User: The target is ribosome-binding factor A from Borreliaceae.

Target sequence: MYKNIKKFKLESFIAQEIGNLIVSGGIKDPRIHSFLTVVKVEFSKDLINAKVFMGSIKEGASLDNAVKALNNAKGFIQSQIIKRIKVRSTPKLLFVKDDSLSKSFYVNKLIEGLNTTREN

Starting binder sequence: SEEEKEKEMFKLLEEAAELMEEAEDADPKERKKVRKKFKKLKKKFEKLKEHSNALFITLLAMINYWIKKLQ

Co-folded model of the target and the binder:
Amino acid sequence: MYKNIKKFKLESFIAQEIGNLIVSGGIKDPRIHSFLTVVKVEFSKDLINAKVFMGSIKEGASLDNAVKALNNAKGFIQSQIIKRIKVRSTPKLLFVKDDSLSKSFYVNKLIEGLNTTREN
Amino acid sequence: SEEEKEKEMFKLLEEAAELMEEAEDADPKERKKVRKKFKKLKKKFEKLKEHSNALFITLLAMINYWIKKLQ
Repeated sequence: MYKNIKKFKLESFIAQEIGNLIVSGGIKDPRIHSFLTVVKVEFSKDLINAKVFMGSIKEGASLDNAVKALNNAKGFIQSQIIKRIKVRSTPKLLFVKDDSLSKSFYVNKLIEGLNTTREN
Repeated sequence: SEEEKEKEMFKLLEEAAELMEEAEDADPKERKKVRKKFKKLKKKFEKLKEHSNALFITLLAMINYWIKKLQ
């Protein structure tokens, strides 16, 4: 089964540019911290809209405020993506919180806790 | 197995978070040491061969940024 190559390339470009803006401090908002990462991107059928699922690689970091800040800056982010990859337009971005990394960290900690409580 | 790959990915994510904290607080004399740690982390990520997902792409972009910044 063949994947849609155009959609796959667009996801990669969006993720890469958002990651670069976050880590470089390209978005001037103190709620956007460098531990944010893109977990996945879901496109509408017509590719007009894109939902960007945001997580954090650091447990406990405020994700709600960061997502709010990203949505406030989505126009700027969209313009940087257009400029960088030289396309006519990008999907309209909506940033949402994703709990999958937090849940995975919790499960891994439970497994480690069980191992450390076992006798040698 | 896929479970072992996922476990390794989260271990590397925790390592990345720790290195980022270390890099943000690094004195000029510590920069070379921290940069070397990022280079080692990059090699571990590249061995996982998860080329196509957004999480891998964004984390690799972060690692490359720090390798350049700490140069």

Reply: All structures and binding changes here are computed, not measured, and reflect how a structure prediction model judges each variant's interface.

User: The first trial makes Glu6→Arg, Ile57→Phe, Leu59→Phe and Tyr65→Arg in the binder. What happens?

Reply: The set is predicted to be harmful, so the starting design remains the template, the best design so far. In its third helix, Ile57 rests against the target's Ser12 and Gln16, Leu59 against the target's own Ile57, and Tyr65 against Val23 and Ser24. Glu6, in the first helix, only grazes target Ser104. The variant has no reliable pose, so crowding by the new rings and loss of the tyrosine's packing are only possible explanations.

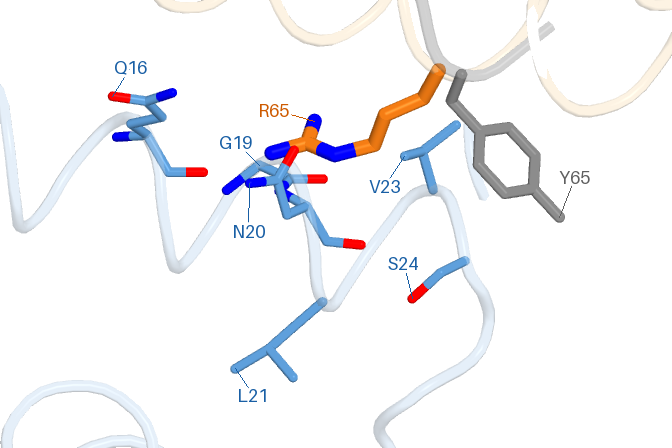
Tyr65→Arg near target Val23 and Ser24, overlaid on the template's pose, with the old side chain gray, the new one orange and target residues blue. These views use one predicted model apiece and draw its polar contacts as dashes; the text goes by what most predictions agree on, which may be fewer bonds.

User: What about Ala61→Val, in the third helix?

Reply: This mutation is predicted to be helpful and enters the template. Alanine hardly reaches the target's Asn20, whereas valine sits against Gln16, Gly19 and Asn20. Glycine has no side chain and leaves a hollow on a helix surface, which valine's extra methyl groups probably fill.

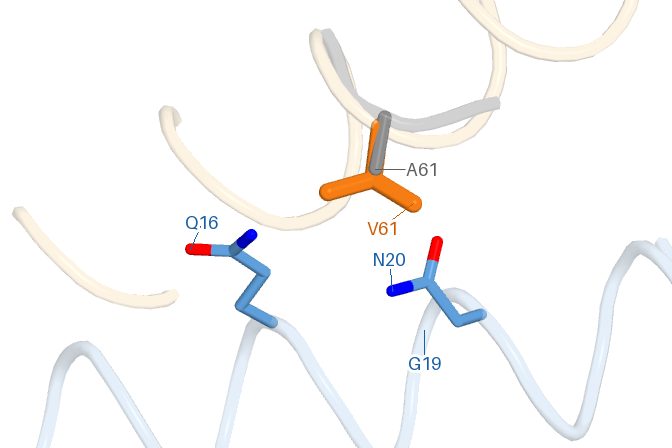
Ala61→Val beside target Gln16, Gly19 and Asn20.

User: And Lys7→Ser with Val61→Ser?

Reply: The pair is predicted to be harmful and is dropped. Binder position 7 brushes target Asn108 with either side chain. Ser61, however, loses the target's Gly19 and only skims Gln16 and Asn20. That makes it the likelier cause: like alanine, serine seems too small for the hollow.

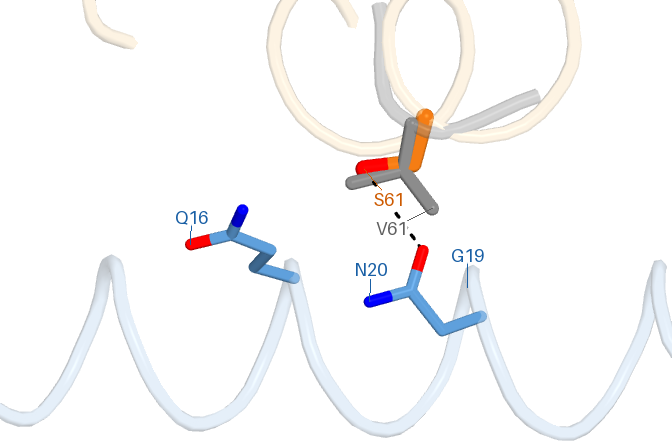
Val61→Ser beside target Gln16, Gly19 and Asn20.

User: How do Ala17→Lys, Met20→Glu, Ala54→Gly and Thr58→Ala fare?

Reply: They are predicted to be very harmful, and the template stands. In the binder's first helix, Ala17 lies against target Phe35 and Ile57, and Met20 against Ser34 and Phe35. In the third, Ala54 meets target Glu11 and Val38, while Thr58 hydrogen-bonds to Thr37 and the Val38 backbone. No dependable pose emerges, but the set puts charges beside nonpolar groups and removes a bonding hydroxyl, either of which could be costly.

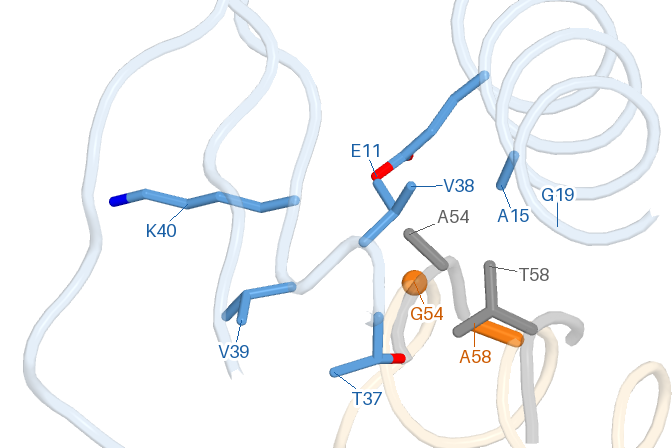
Ala54→Gly and Thr58→Ala near target Glu11, Ala15, Thr37 and Val38, overlaid on the template's pose.

User: What does Thr58→Tyr do by itself?

Reply: Even alone it is predicted to be very harmful, and it is discarded. Besides making its hydrogen bonds, the binder's threonine nestles against Ala15 on a target helix and Val38 on a strand. With tyrosine, the model cannot place the binder confidently. The site probably needs a compact side chain with a hydroxyl near the backbone, which neither tyrosine nor alanine offers.

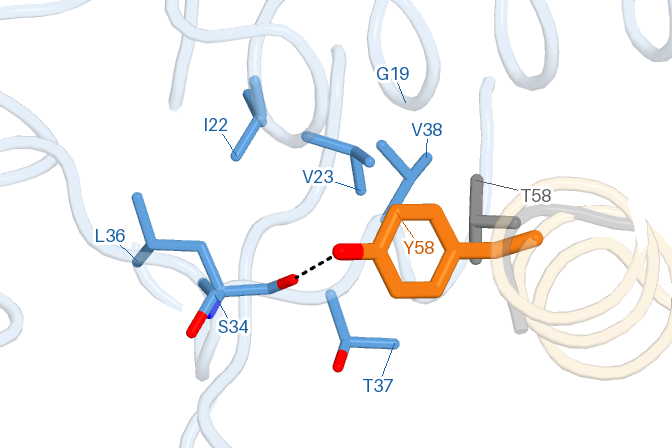
Thr58→Tyr near target Gly19, Val23, Thr37 and Val38.

User: Next is Leu13→Ile with Ser52→Pro.

Reply: Together they are predicted to be helpful, and both are carried forward. Ile13, in the first helix, keeps leucine's contact with target Phe105 and adds target Ile57. In the loop before the third helix, Ser52 has no consistent contact in the template, while proline lightly touches target Phe8 and Ser12. Binder Met62 also gains contact with target Ile57. Better nonpolar fit or a stiffer loop could be responsible.

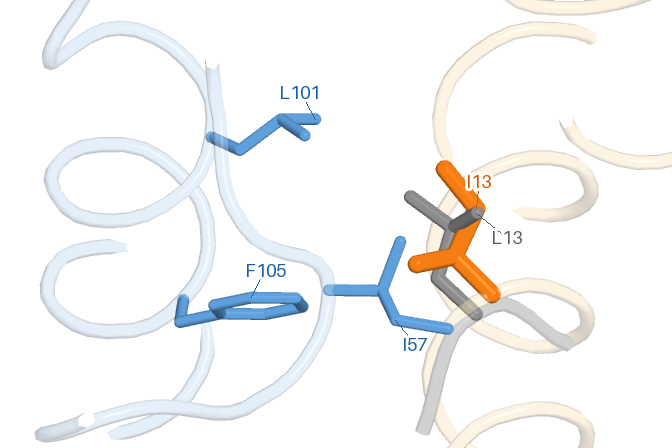
Leu13→Ile among target Ile57, Leu101 and Phe105.

User: What of Glu21→Ala, Glu24→Gln, Pro52→Lys and Ala54→Gly?

Reply: This combination is predicted to be very harmful, leaving the template as it is. Ala21, in the first helix, gives up glutamate's salt bridge to target Lys58 and most of its contact with Phe35. Gly54 loses target Glu11 and only brushes the strand, and binder Val61 slips off Gly19. Gln24 keeps the hydrogen bond to target Ser34, Lys52 leans on Phe8, and binder Leu55 gains a backbone bond to Val39, but these apparently cannot offset the losses.

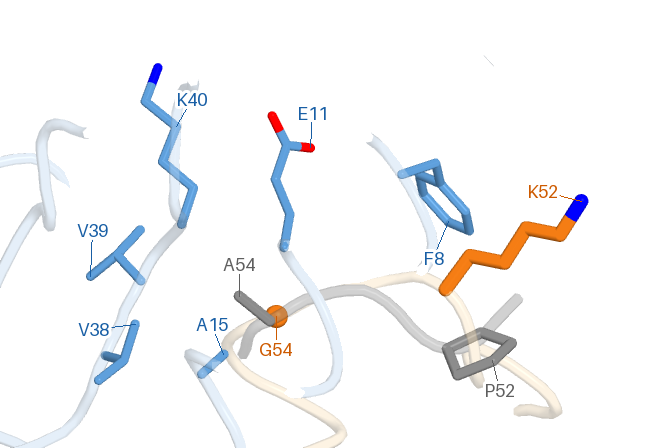
Ala54→Gly and Pro52→Lys near target Phe8, Glu11, Val38 and Val39.

User: And Lys7→Arg with Lys29→Gly?

Reply: These are predicted to be harmless but bring no gain, so neither is kept. Arg7 just reaches target Asn108, and binder position 29, in the second helix, makes no lasting contact either way. Binder Met62 loses its contact with target Ile57 at no evident cost.

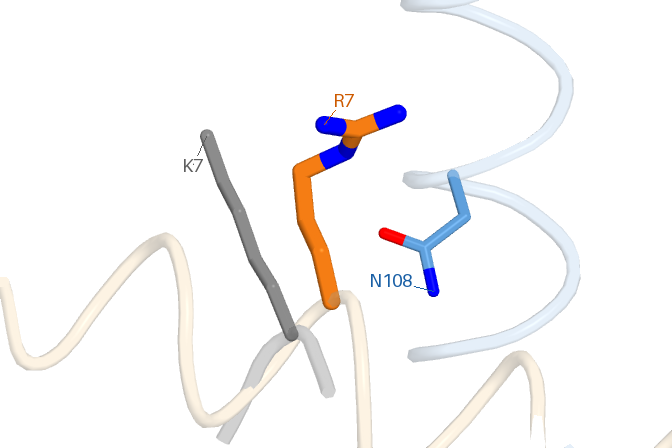
Lys7→Arg near target Asn108.

User: What happens with Val34→Thr in the binder's second helix?

Reply: It too is predicted to be harmless, and the template is unchanged. Neither side chain engages the target, and their similar branched shapes probably suit the binder about equally.

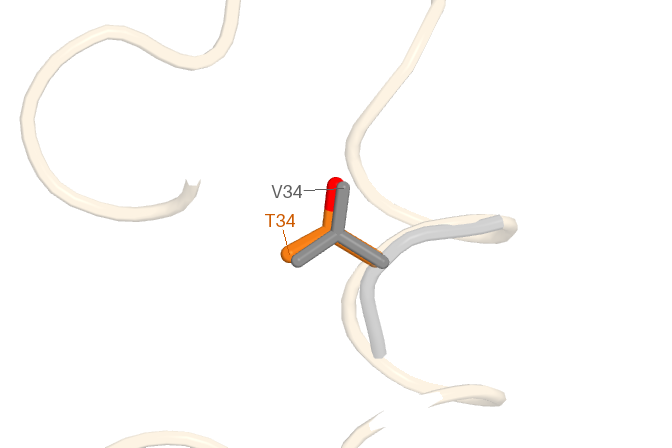
Val34→Thr, with no target residue close enough to be drawn.

User: How about Phe10→Tyr, Ala17→Val, Glu21→Tyr and Ala54→Lys?

Reply: The prediction is that they are very harmful, and none is retained. In the template, Phe10 of the first helix lies against the target's Leu101, Ser104 and Phe105. Tyrosine adds a polar group at this largely nonpolar patch, Val17 and Lys54 add bulk where alanines already touch the target, and Tyr21 cannot form the salt bridge. With no trustworthy pose, these remain suspects only.

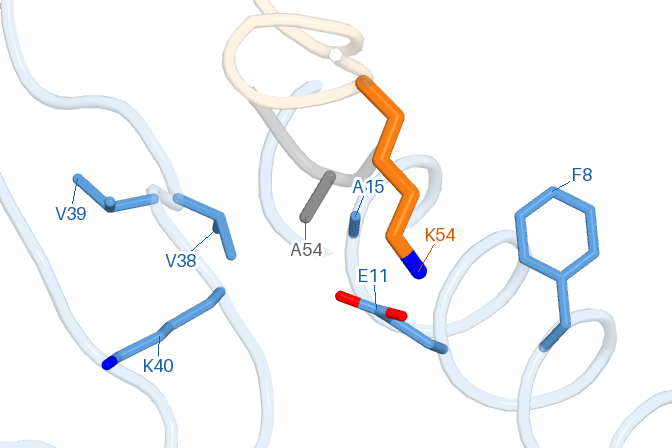
Ala54→Lys near target Glu11, Val38 and Lys40, overlaid on the template's pose.

User: The next trial combines Met20→Gln, Glu24→Arg, Ala54→Leu and Leu59→Gln.

Reply: It is predicted to be harmful and is set aside. Gln20 trades methionine's packing for a hydrogen bond to the target's Ser34 backbone, and Arg24 bonds to the Val23 backbone instead of Ser34. Gln59, like leucine, makes only faint contact. Leu54 spreads over target Glu11, Ser12, Ala15, Lys40 and Val41, but binder Leu55 loses its backbone hydrogen bond to Val38, and binder Ile57 and Met62 lose some packing. The larger residue may wedge the third helix out of place.

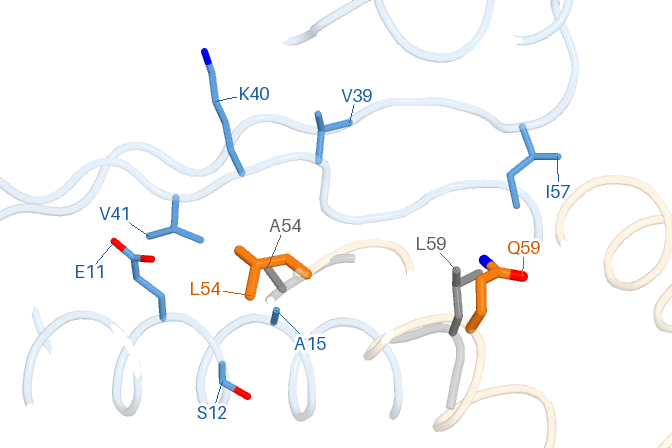
Ala54→Leu and Leu59→Gln near target Glu11, Ala15, Lys40, Val41 and Ile57.

User: And Ala17→Ser alone?

Reply: Serine is predicted to be harmless here, though it is not adopted. It still sits against target Ile57 and adds a hydrogen bond to that residue's backbone. The bond may merely repay the cost of taking the hydroxyl out of water.

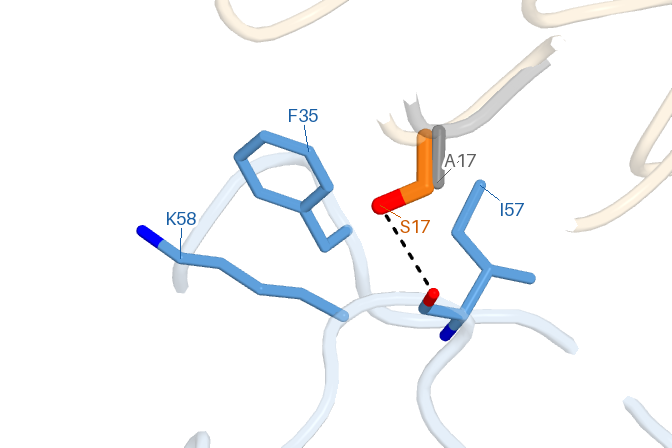
Ala17→Ser beside target Phe35, Ile57 and Lys58.

User: What follows from Met20→Asn, Glu21→Trp, Leu55→Met and Leu59→Tyr?

Reply: This group is predicted to be very harmful, so the template holds. Binder Leu55 normally rests on target Thr37 and Leu101 while its backbone bonds to Val38. The variant alters that anchor, shortens the side chain that covers target Phe35 from position 20, and removes the charge paired with Lys58. Its pose is too uncertain to show which matters.

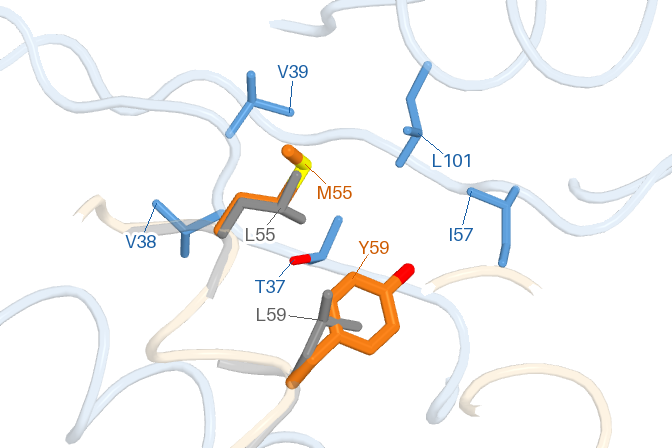
Leu55→Met and Leu59→Tyr near target Thr37, Val38, Ile57 and Leu101.

User: What about Lys7→Arg, Phe10→Ile, Glu14→Gln and Lys39→Leu?

Reply: They are predicted to be helpful, and all join the template. Ile10 keeps the target's Ser104 and Phe105 and exchanges Leu101 for Asn108, to which the backbone of Arg7 now hydrogen-bonds. Gln14 lies on Phe105 as glutamate did, Leu39 in the second helix has no regular target contact, and binder Ala54 loses Val38. The first helix may sit better along this target helix. Since Arg7 brought no gain in its earlier pairing, it probably does not explain this alone.

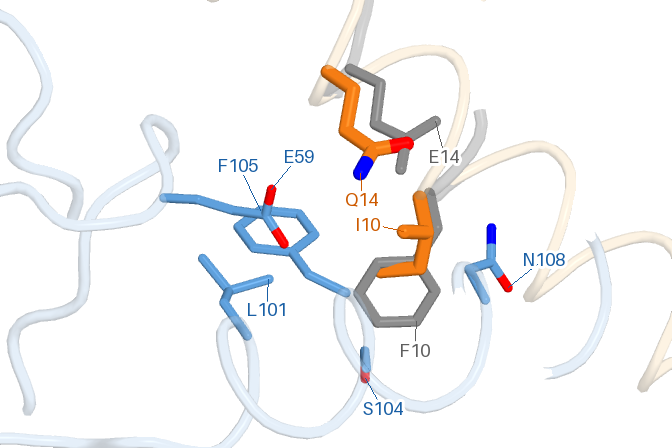
Phe10→Ile and Glu14→Gln near target Leu101, Ser104, Phe105 and Asn108.

User: And Ala16→Leu, Ala23→Gly, Glu24→Met and Ala54→Pro?

Reply: The result is predicted to be helpful, and this variant becomes the template. Leu16 settles against target Ile57, which alanine scarcely reached. Met24 swaps the hydrogen bond to Ser34 for packing on Phe35, while position 23 remains out of contact. Pro54 keeps target Glu11 and adds Val38, Lys40 and Val41, and binder Met62 gains Phe35 and Thr37. Proline suits the start of a helix and is more compact than leucine, but the gain could equally come from the added nonpolar cover on the target's loops.

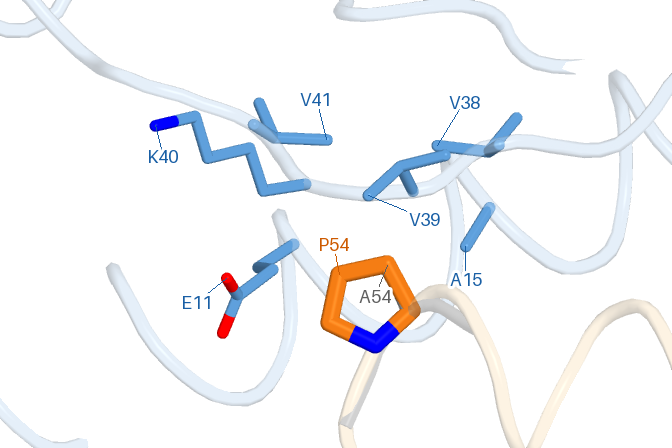
Ala54→Pro beside target Glu11, Val38, Lys40 and Val41.

User: How do Arg7→Leu, Pro54→Ser, Leu55→Met and Leu59→Phe compare?

Reply: They are predicted to be harmful and are not kept. Leu7 still touches target Ile111, but the bond to Asn108 disappears. Ser54 hydrogen-bonds to target Glu11 yet gives up proline's packing along the strand. Met55 keeps the backbone bond to Val38 but loses Thr37, and binder Ile57 loses Ala15. Phe59 makes fuller contact with target Thr37 and Ile57, apparently without making up the difference.

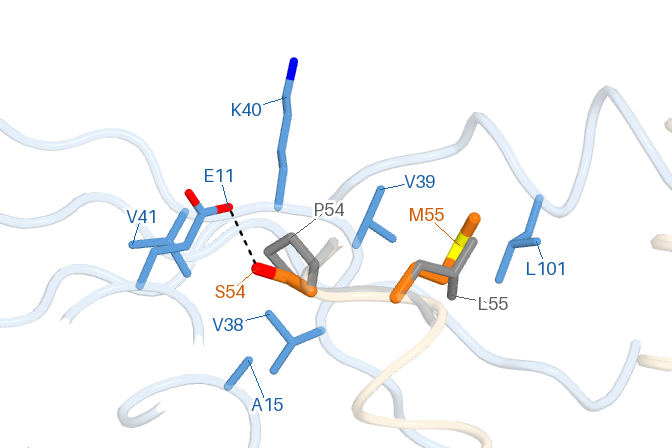
Pro54→Ser and Leu55→Met near target Glu11, Val38, Val39 and Leu101.

User: What about Ile10→Asn, Ala17→Val, Met20→Trp and Ile57→Asn?

Reply: These mutations are predicted to be very harmful, and the template stays. Asparagines replace the isoleucine on target Phe105 and the one on Ser12, Ala15 and Gln16, while Val17 and Trp20 add bulk near Phe35. Lost nonpolar packing and crowding are both plausible, but the model finds no convincing pose to distinguish them.

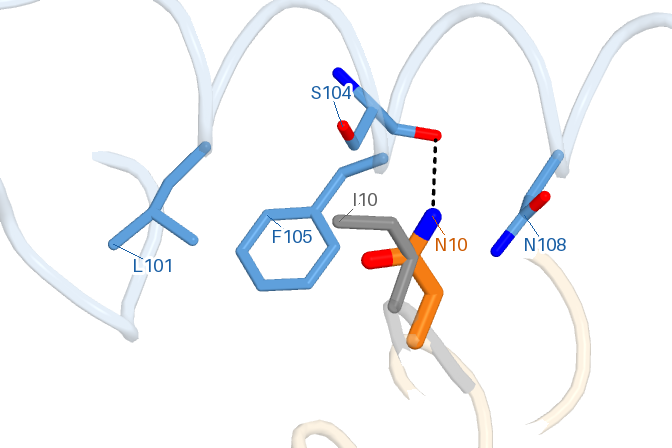
Ile10→Asn near target Leu101, Ser104, Phe105 and Asn108.

User: Which design is best overall, and what does this target want?

Reply: The current template is best, with a confidently modelled interface and a large predicted improvement over the start.

Final binder sequence: SEEEKEREMIKLIQELAELMEEGMDADPKERKKVRKKFLKLKKKFEKLKEHPNPLFITLLVMINYWIKKLQ

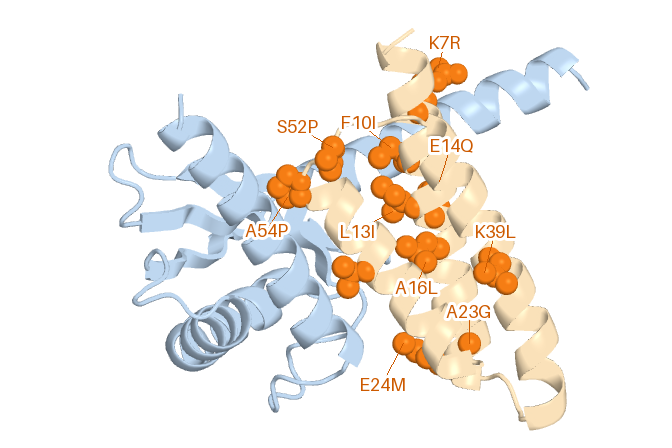
The final complex, with the target pale blue, the binder pale orange and side chains that differ from the start as orange spheres.

The predictions favor close, mostly nonpolar packing from the binder's first and third helices. In the first, Ile10, Ile13 and Gln14 cover target Phe105, while Ile13, Leu16 and a small residue at 17, alanine or serine, meet target Ile57. Met20 and Met24 cover target Phe35, Glu21 pairs with Lys58, and Arg7 reaches Asn108 and Ile111.

In the third helix, the favored residues are compact Pro54 against the target's strand, Leu55 with its backbone bond to Val38, and Ile57 against Ser12, Ala15 and Gln16. Thr58 supplies a short hydrogen-bonding side chain, Val61 fills the space at target Gly19, and Met62 and Tyr65 cover Val23. The evidence is clearest for Thr58 and Val61, where single mutations isolate an effect.

The predictions argue against a large ring at binder position 58 or a smaller residue at 61. Less certainly, since these mutations come in groups, they disfavor bulk at 17, glycine or long side chains at 54, polar replacements at 10, 20 and 57, aromatics at 59, and loss of the Glu21 salt bridge. New hydrogen bonds that come at the expense of packing are also best avoided.